# Design review: a helical minibinder for DNA polymerase III subunit theta

The target is DNA polymerase III subunit theta from Dickeya.

Target sequence: MYNIAEKTEDERNKINVDLAASGVAYRERLNIPVIPKDIEEKQPEYLKTYFRERLEHYRQVSKTLPKADSPEYASMRDDVPPSK

Starting binder, the first reference: SEKEKIEEIIELVTLVIEILDKDENGKKKPISKKVKKKIKKVLKFVRKFVGRASPEINFLVKFIKKLVKKGASPEKIRDYLLLLINALKLIKQ

This is the structural model for those sequences.
């Protein structure tokens, strides 16, 4: 049986920074107001450089995604099975 | 409530990310069969409880399933799981 892995505080902190950074890039792609510096300042000091590096990474990932109002997203809606 | 169900799903996706980070230290190898099953279960819950909540969630669920089937790297799957969490947080509001 596979046990759920124990998490160190450091691993959890890095996931939270990844979420914050990807959240900034996500909001930027959708034209939702966000100030990246304000989000960076909330991150642990030792992870602020990691935040900046991950933000740039997720900005690049965002360039490969269709925009929220694009026809690709509209057509994808028809492929989702209905909720039971 | 609906918000509570979405929060529960977000936690499940986060747990998958934690498993990926622990199991795939190198992040360039295909994910294990056990982790593939876990991801598929979580995506099933997303579909069941969130349904047709947004076009981006539809895209991300479908795309992540495709990545898992094709044996994409843990790092790539992780990136899209993070995007799924971001989409879920937006509809939770």
């Amino acid at each position: 049986m596979y046990n759920i892995a124990e998490k160190t505080e450091d691993e959890r902190n890095k996931i939270n920074v990844d979420l914050a950074a990807s959240g900034v890039a996500y909001r930027e792609r959708l034209n939702i107001p966000v100030i990246p510096k304000d989000i960076e300042e909330k991150q642990p000091e030792y992870l602020k450089t990691y935040f900046r590096e991950r933000l740039e990474h997720y900005r690049q990932v965002s360039k490969t995604l269709p925009k929220a109002d694009s026809p690709e997203y509209a057509s994808m809606r028809d492929d989702v099975p209905p909720s039971k | 409530s609906e918000k509570e169900k979405i929060e529960e799903i977000i936690e499940l996706v986060t747990l998958v990310i934690e498993i990926l980070d622990k199991d795939e230290n190198g992040k360039k190898k295909p994910i294990s069969k056990k982790v593939k099953k876990k991801i598929k279960k979580v995506l099933k819950f997303v579909r069941k409880f969130v349904g047709r909540a947004s076009p981006e969630i539809n895209f991300l669920v479908k795309f992540i399933k495709k990545l898992v089937k094709k044996g994409a790297s843990p790092e790539k799957i992780r990136d899209y799981l993070l995007l799924l969490i971001n989409a879920l947080k937006l509809i939770k509001q």

All structures and effects described here come from a structure prediction model, not from measurement, and may not reflect real binding.

## Helices 1, 3 and 4 around target Tyr26 and Tyr73

The first candidate carried Asp21→Phe/Phe59→Ile/Tyr80→Lys. In the reference, Asp21 on binder helix 1 made only marginal contact with target Ile15. Phe59 on helix 3 lay against target Pro66, Tyr73 and Met76, and Tyr80 on helix 4 rested on target Leu65. Together the mutations are predicted to strongly destabilize the complex, so the reference was kept. Phe21 gained a firmer contact with Ile15 and Lys80 stayed near Leu65, but Ile59 kept only Tyr73. The binder also shifted on the target, and its Arg78 lost a salt bridge with target Asp18. The smaller, non-aromatic side chain at 59 may have contributed, though the three changes cannot be separated.

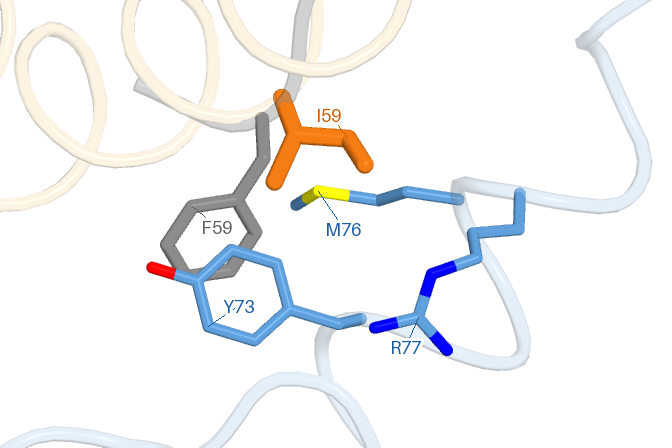
Phe59→Ile in the binder, with the old side chain in gray, the new one in orange and target residues Tyr73, Met76 and Arg77 in blue. Only one of the repeated predictions is pictured each time, with dashes for its possible hydrogen bonds; the text follows the consensus of the predictions, so the two can differ.

Next, Phe59→Leu/Leu82→Phe/Asn86→Phe was tried on the same reference. Phe59 had the contacts just described. On helix 4, Leu82 packed against target Asp18, Leu19 and Tyr58, while Asn86 hydrogen-bonded to target Ser22 and touched Tyr26. This candidate, too, is predicted to destabilize the complex, and it was set aside. Leu59 held on to Tyr73 and Met76 but lost Pro66. Phe82 exchanged Tyr58 for Ile15, and Phe86 spread over Gly23, Tyr26 and Arg27. Phenylalanine has no polar side-chain group to replace the hydrogen bond to Ser22, which may be part of the cost.

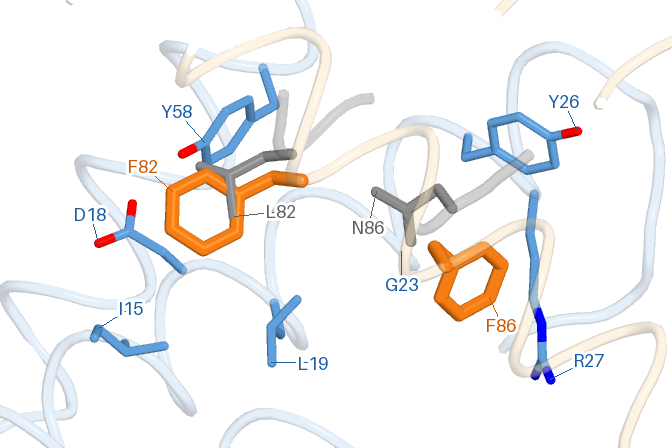
Leu82→Phe and Asn86→Phe in the binder, near target residues Leu19, Tyr26, Arg27 and Tyr58.

A single mutation, Asn86→Thr, then tested the same helix 4 position, where Asn86 bonded to target Ser22 and lay against Tyr26. The prediction is that threonine destabilizes the complex, and asparagine stayed in the reference. Yet Thr86 kept both the hydrogen bond to Ser22 and the contact with Tyr26, so the contacts do not explain the result.

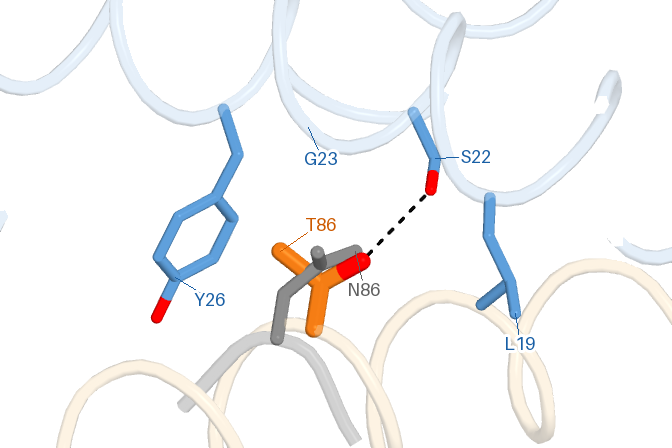
Asn86→Thr in the binder, beside target residues Ser22 and Tyr26.

The following candidate combined Ile19→Phe/Pro55→Leu/Asn86→Gln. Ile19, on helix 1, had no steady contact with the target. Pro55, on helix 3, touched target Tyr73, and Asn86 had its usual contacts with Ser22 and Tyr26. The set is predicted to stabilize the complex, and all three mutations were carried into a new reference. Gln86 hydrogen-bonded to Ser22, Arg27 and the backbone of Leu19, and also packed on Gly23. Leu55 moved from Tyr73 to Arg77, while Phe19 still made no steady contact. Elsewhere, binder Lys22 formed a salt bridge with target Glu11. Glutamine keeps the amide of asparagine on a longer side chain, which probably explains its wider reach, but the gain cannot be credited to it alone.

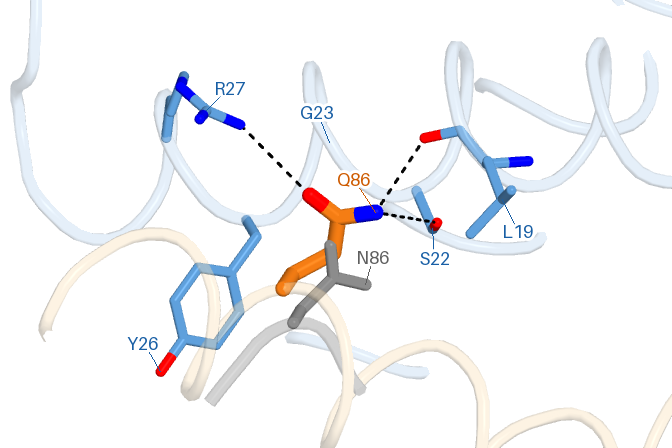
Asn86→Gln in the binder, with target residues Leu19, Ser22, Gly23, Tyr26 and Arg27.

## Glu56 and the first helix

Glu56→Phe was made alone on helix 3. In the reference, Glu56 hydrogen-bonded to target Tyr26, packed against it and formed a salt bridge with target Arg29. The change is predicted to destabilize the complex, and Glu56 was retained. Phe56 still packed on Tyr26 and added Leu65, but both polar interactions were gone. Phenylalanine can offer neither, so the lost hydrogen bond is a likely part of the penalty.

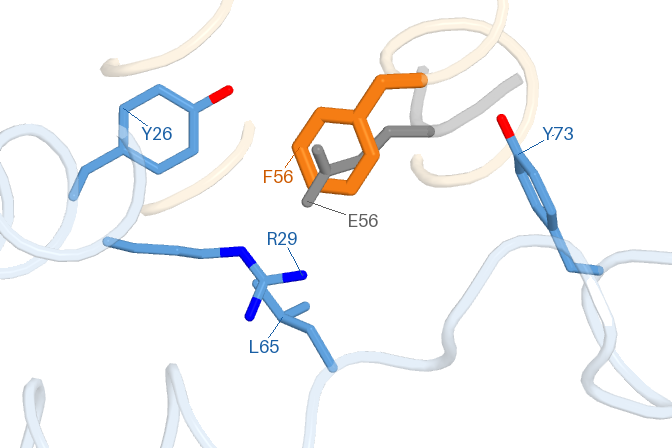
Glu56→Phe in the binder, near target residues Tyr26, Arg29, Leu65 and Tyr73.

Attention then moved mainly to helix 1, with Glu18→Ile/Lys22→Ser/Leu60→Val. Glu18 packed on target Ile15, Lys22 held its salt bridge with target Glu11, and Leu60 on helix 3 packed on target Leu65. Compared with the reference, the combination is expected to destabilize the complex, and it was not adopted. Ile18 still met Ile15, but Ser22 and Val60 were left with only marginal contact with Glu11 and Leu65. Binder Phe59 also lost Tyr73. Serine carries no charge to pair with Glu11 and valine is smaller than leucine, so either change may have contributed.

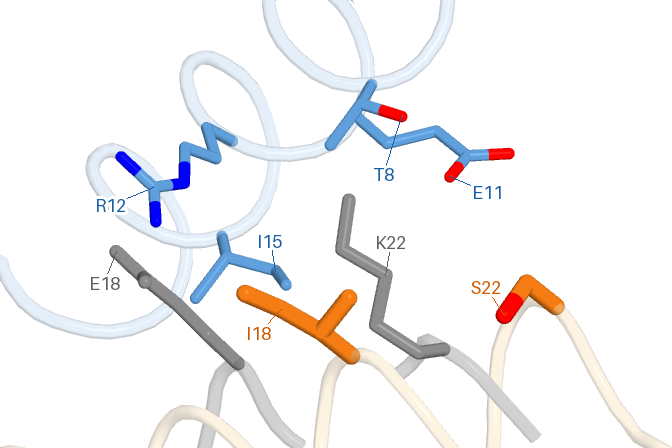
Glu18→Ile and Lys22→Ser in the binder, near target residues Glu11, Arg12 and Ile15.

## Helix 4 against Tyr26, Tyr58 and Leu65

Leu83→Phe changed one residue in the middle of helix 4, where Leu83 packed on target Val61 and Leu65. It is predicted to stabilize the complex, and Phe83 became part of the reference. The new ring touched Ser22, Tyr26, Tyr58, Val61, Ser62 and Leu65. The binder shifted as well: Leu55 now met target Glu72, and Glu56 gained a backbone-to-backbone hydrogen bond with Glu72 and a contact with Met76. Glu56 kept its hydrogen bond to Tyr26 but lost the salt bridge with Arg29. The larger aromatic side chain probably accounts for the broader contact around position 83.

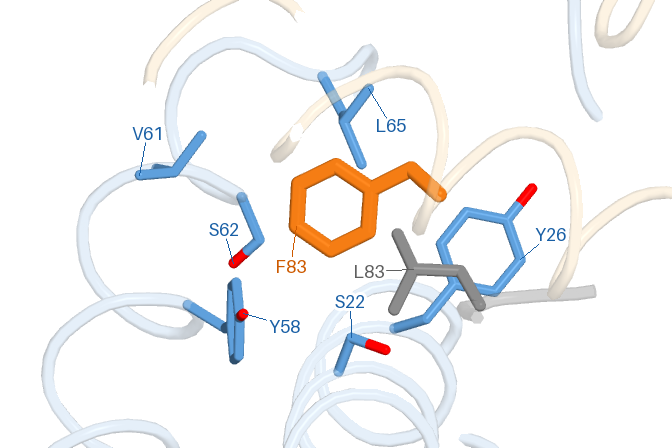
Leu83→Phe in the binder, surrounded by target residues Ser22, Tyr26, Tyr58, Val61, Ser62 and Leu65.

Near the end of the same helix, Leu90→Glu replaced a residue that lay against target Tyr26 and Ile32. This candidate is predicted to destabilize the complex, so Leu90 remained. Glu90 kept Tyr26 and formed a salt bridge with target Arg27, but lost Ile32. Glu56 regained its salt bridge with Arg29 while losing the backbone bond to Glu72. A charged side chain is a poor substitute for leucine beside greasy Ile32, and the new salt bridges apparently did not compensate.

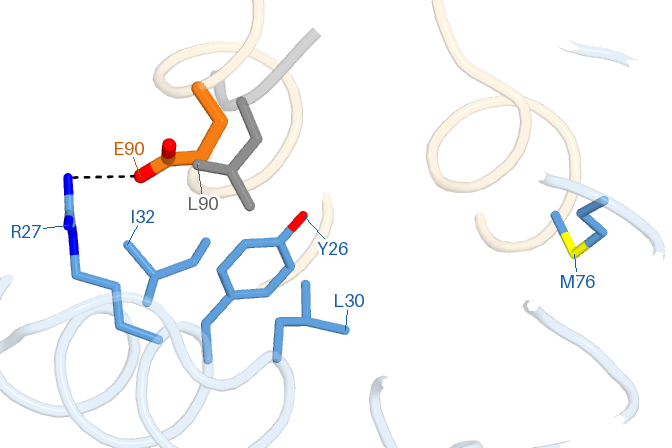
Leu90→Glu in the binder, near target residues Tyr26, Arg27 and Ile32.

Three helix 4 positions changed together in Asp79→Phe/Leu82→Met/Ala87→Asp. Asp79 formed a salt bridge with target Arg54, hydrogen-bonded to His57 and also touched Val61. Leu82 packed on Leu19 and Tyr58, and Ala87 on Tyr26. A strong destabilization of the complex is predicted, and the reference stood. Phe79 packed on Arg54, His57, Tyr58 and Val61, Met82 added Asp18, and Asp87 hydrogen-bonded to Tyr26. Meanwhile the binder shifted, and Leu55 and Glu56 lost their contacts with Glu72. The contacts do not show which mutation was responsible.

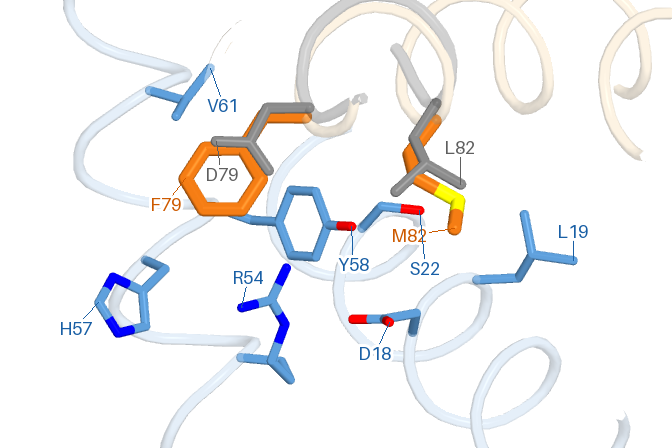
Asp79→Phe and Leu82→Met in the binder, near target residues Leu19, Arg54, His57, Tyr58 and Val61.

Phe83→Thr returned to the middle of helix 4, where Phe83 had its six target neighbors. Threonine is predicted to destabilize the complex, and phenylalanine was kept. Thr83 reached only Tyr26, although Glu56 regained its salt bridge with Arg29. A small, partly polar side chain probably cannot fill the space that the aromatic ring occupied.

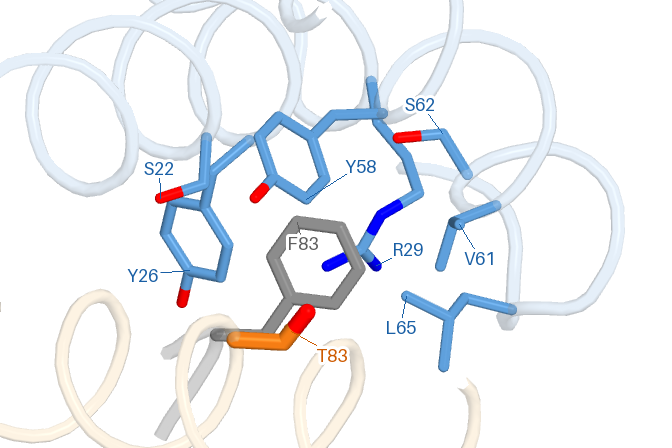
Phe83→Thr in the binder, near target residues Ser22, Tyr26, Tyr58, Val61 and Leu65.

Another candidate joined Phe59→Lys/Gln86→Asn/Leu90→Glu. By this point Phe59 packed on target Pro66, Gln86 had its hydrogen bonds to Ser22, Arg27 and the Leu19 backbone, and Leu90 covered Tyr26 and Ile32. The trio is predicted to destabilize the complex and was not carried forward. Lys59 sat against target Lys67, Asn86 kept only the bond to Ser22, and Glu90 again paired with Arg27 at the expense of Ile32. The binder shifted and lost its helix 3 contacts with Glu72. Leu90→Glu was already unfavorable alone, so it may account for much of this; the other two shares remain unknown.

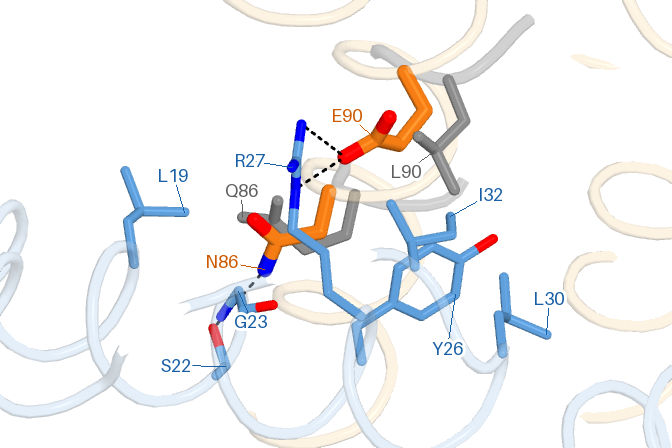
Gln86→Asn and Leu90→Glu in the binder, near target residues Leu19, Ser22, Arg27 and Ile32.

Asn58→Asp/Gln86→Asn/Leu90→Glu kept two of those changes and added one on helix 3, where Asn58 had no steady target contact. Gln86 and Leu90 started from the same contacts as before. Once more the prediction is a destabilized complex, and the reference did not change. Asp58 made no steady contact either, Asn86 again kept only the Ser22 hydrogen bond, and Glu90 again lost Ile32. Glu56 recovered Arg29 but gave up its backbone bond to Glu72. The charge at 90 is again a plausible cause, with the other contributions unresolved.

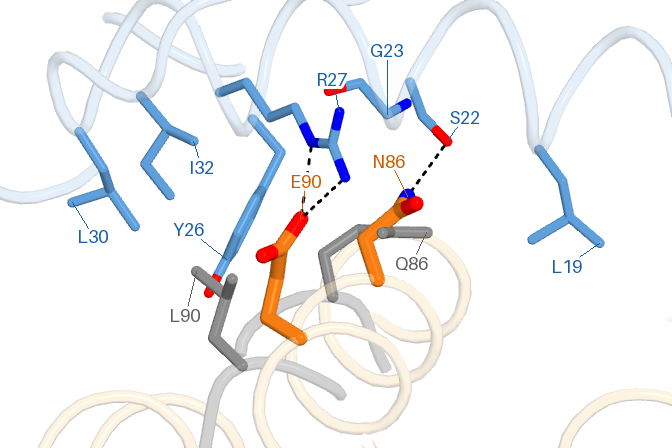
Gln86→Asn and Leu90→Glu in the binder, in the Asn58→Asp background, near target residues Ser22, Tyr26, Arg27 and Ile32.

Phe83→Val tested a smaller greasy side chain against the same six target residues. It is predicted to destabilize the complex, leaving Phe83 in place. Val83 touched only Tyr26 and Leu65, and Glu56 traded its backbone bond to Glu72 for the salt bridge with Arg29. Valine is greasy enough for this site but probably too small to cover it.

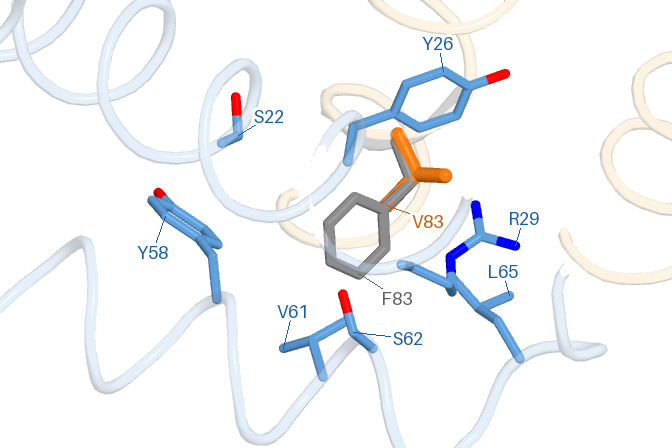
Phe83→Val in the binder, near target residues Ser22, Tyr26, Tyr58, Val61 and Leu65.

Two residues along, Ile85→Met altered a side chain that packed on target Leu19. The predicted effect is to strongly destabilize the complex, and isoleucine was kept. Met85 still packed on Leu19, while Glu56 lost its backbone bond to Glu72 and its contact with Met76. These changes do not readily explain so large a loss.

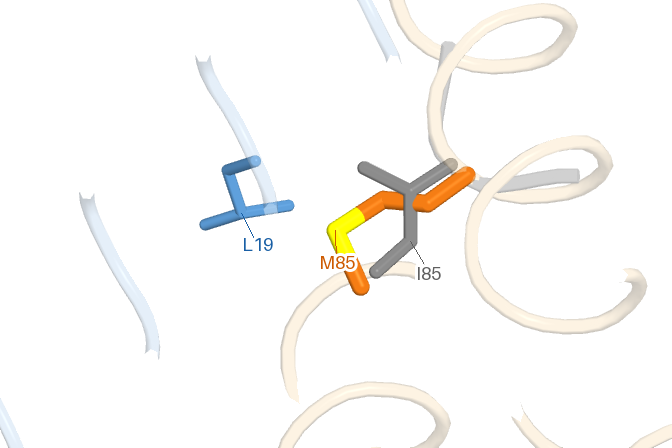
Ile85→Met in the binder, beside target residue Leu19.

Phe83→Trp placed a larger aromatic residue where Phe83 met its six neighbors. Tryptophan is predicted to destabilize the complex, and the reference was unchanged. Trp83 touched Ala25, Tyr26, Arg29, Ser62 and Leu65, but no longer Ser22, Tyr58 or Val61. The binder shifted, and helix 3 lost Glu72 while Phe59 gained Tyr73 and Met76. The extra bulk probably does not fit the space that suits phenylalanine.

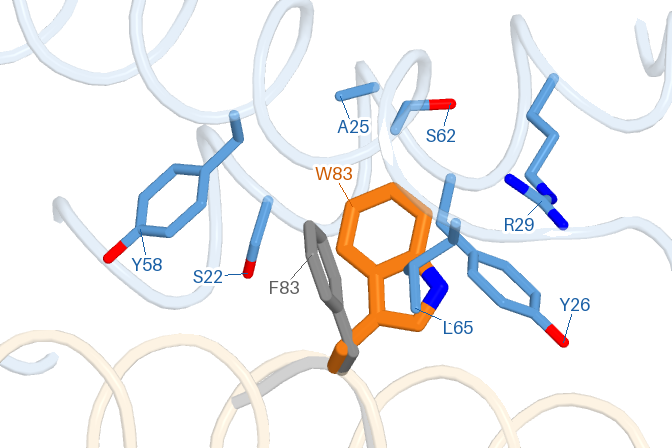
Phe83→Trp in the binder, near target residues Ala25, Tyr26, Arg29, Ser62 and Leu65.

Asp79→Ser isolated a position at the target's Arg54 and His57, where Asp79 had both a salt bridge and a hydrogen bond. It is predicted to leave the stability of the complex about the same, and Asp79 stayed in the reference. Ser79 gave up the salt bridge but kept the hydrogen bond to His57 and packed on Tyr58 and Val61. Binder Arg78 also gained a hydrogen bond to Tyr58. The retained polar contact may have offset the lost charge pairing.

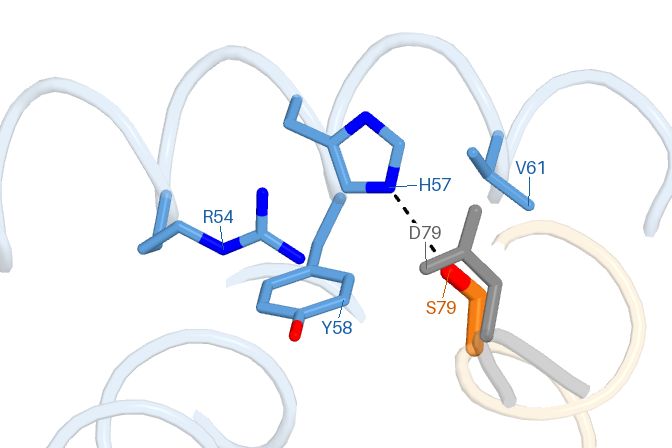
Asp79→Ser in the binder, near target residues Arg54, His57, Tyr58 and Val61.

## Helix 3 at Glu72, with position 83

Leu55→Gly/Glu56→Val/Phe83→Gly changed both sides of the interface. Leu55 packed on target Glu72, Glu56 bonded to Tyr26 and Glu72, and Phe83 covered its six neighbors. The combination is predicted to strongly destabilize the complex, and it was rejected. The predicted structure was too uncertain for any new contacts to be read. Glycine has no side chain with which to replace leucine or phenylalanine, a likely part of the loss, but the three effects cannot be separated.

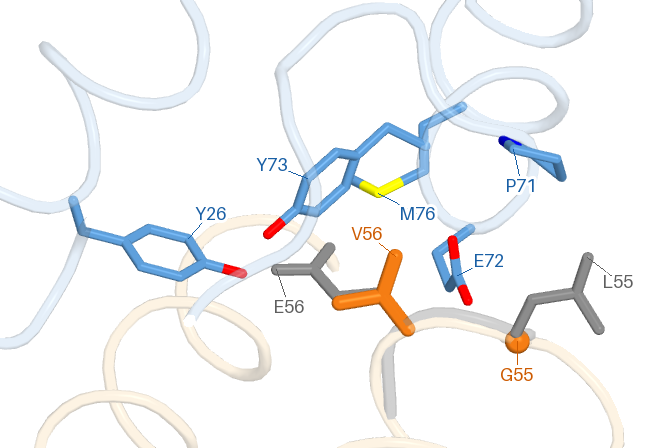
Leu55→Gly and Glu56→Val in the binder, laid onto the earlier pose near target residues Tyr26, Glu72, Tyr73 and Met76.

## The resulting design

The overall best was the candidate that introduced Phe83. It differs from the start by Ile19→Phe/Pro55→Leu/Leu83→Phe/Asn86→Gln and is predicted to be far more stable in complex with the target.

Final binder sequence: SEKEKIEEIIELVTLVIEFLDKDENGKKKPISKKVKKKIKKVLKFVRKFVGRASLEINFLVKFIKKLVKKGASPEKIRDYLLFLIQALKLIKQ

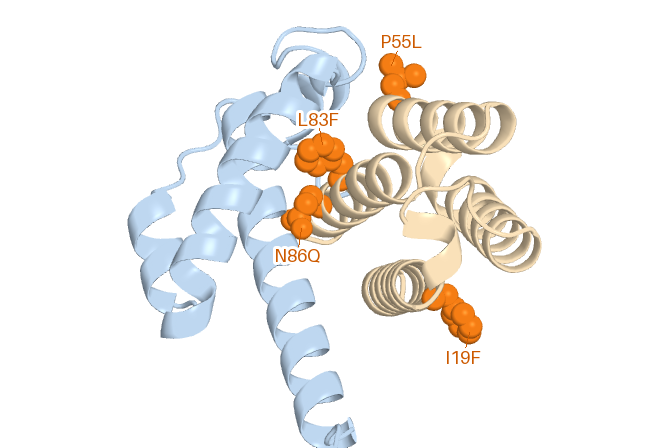
The whole final complex, with the target in pale blue, the binder in pale orange and the side chains that differ from the start as orange spheres.

## What this target wants from a binder

The predictions favor a mostly greasy helix 4 with polar groups at a few points. Position 83 is the clearest case: phenylalanine was favored over leucine, valine, threonine and tryptophan, each tested alone, so the site seems to want an aromatic side chain of just that size. Position 90 favors leucine beside target Ile32, and a glutamate there should be avoided even though it can pair with Arg27. Isoleucine is favored over methionine at 85, for reasons the contacts leave open.

At 86, the predictions favor a long amide that can reach Ser22, Arg27 and the Leu19 backbone. Glutamine's advantage was seen only in combinations, however, while threonine was unfavorable alone. Position 79 tolerates aspartate or serine, both of which bond to His57.

On helix 3, glutamate is favored over phenylalanine at 56, where it bonds to Tyr26. Phenylalanine at 59 and leucine at 55 are reasonable to keep, but their replacements were tested only alongside other mutations. The same caution applies to Leu82 and Tyr80 on helix 4. Overall, the predictions advise against shrinking or overfilling position 83, placing charge at 90, or giving up the polar groups at 56 and 86.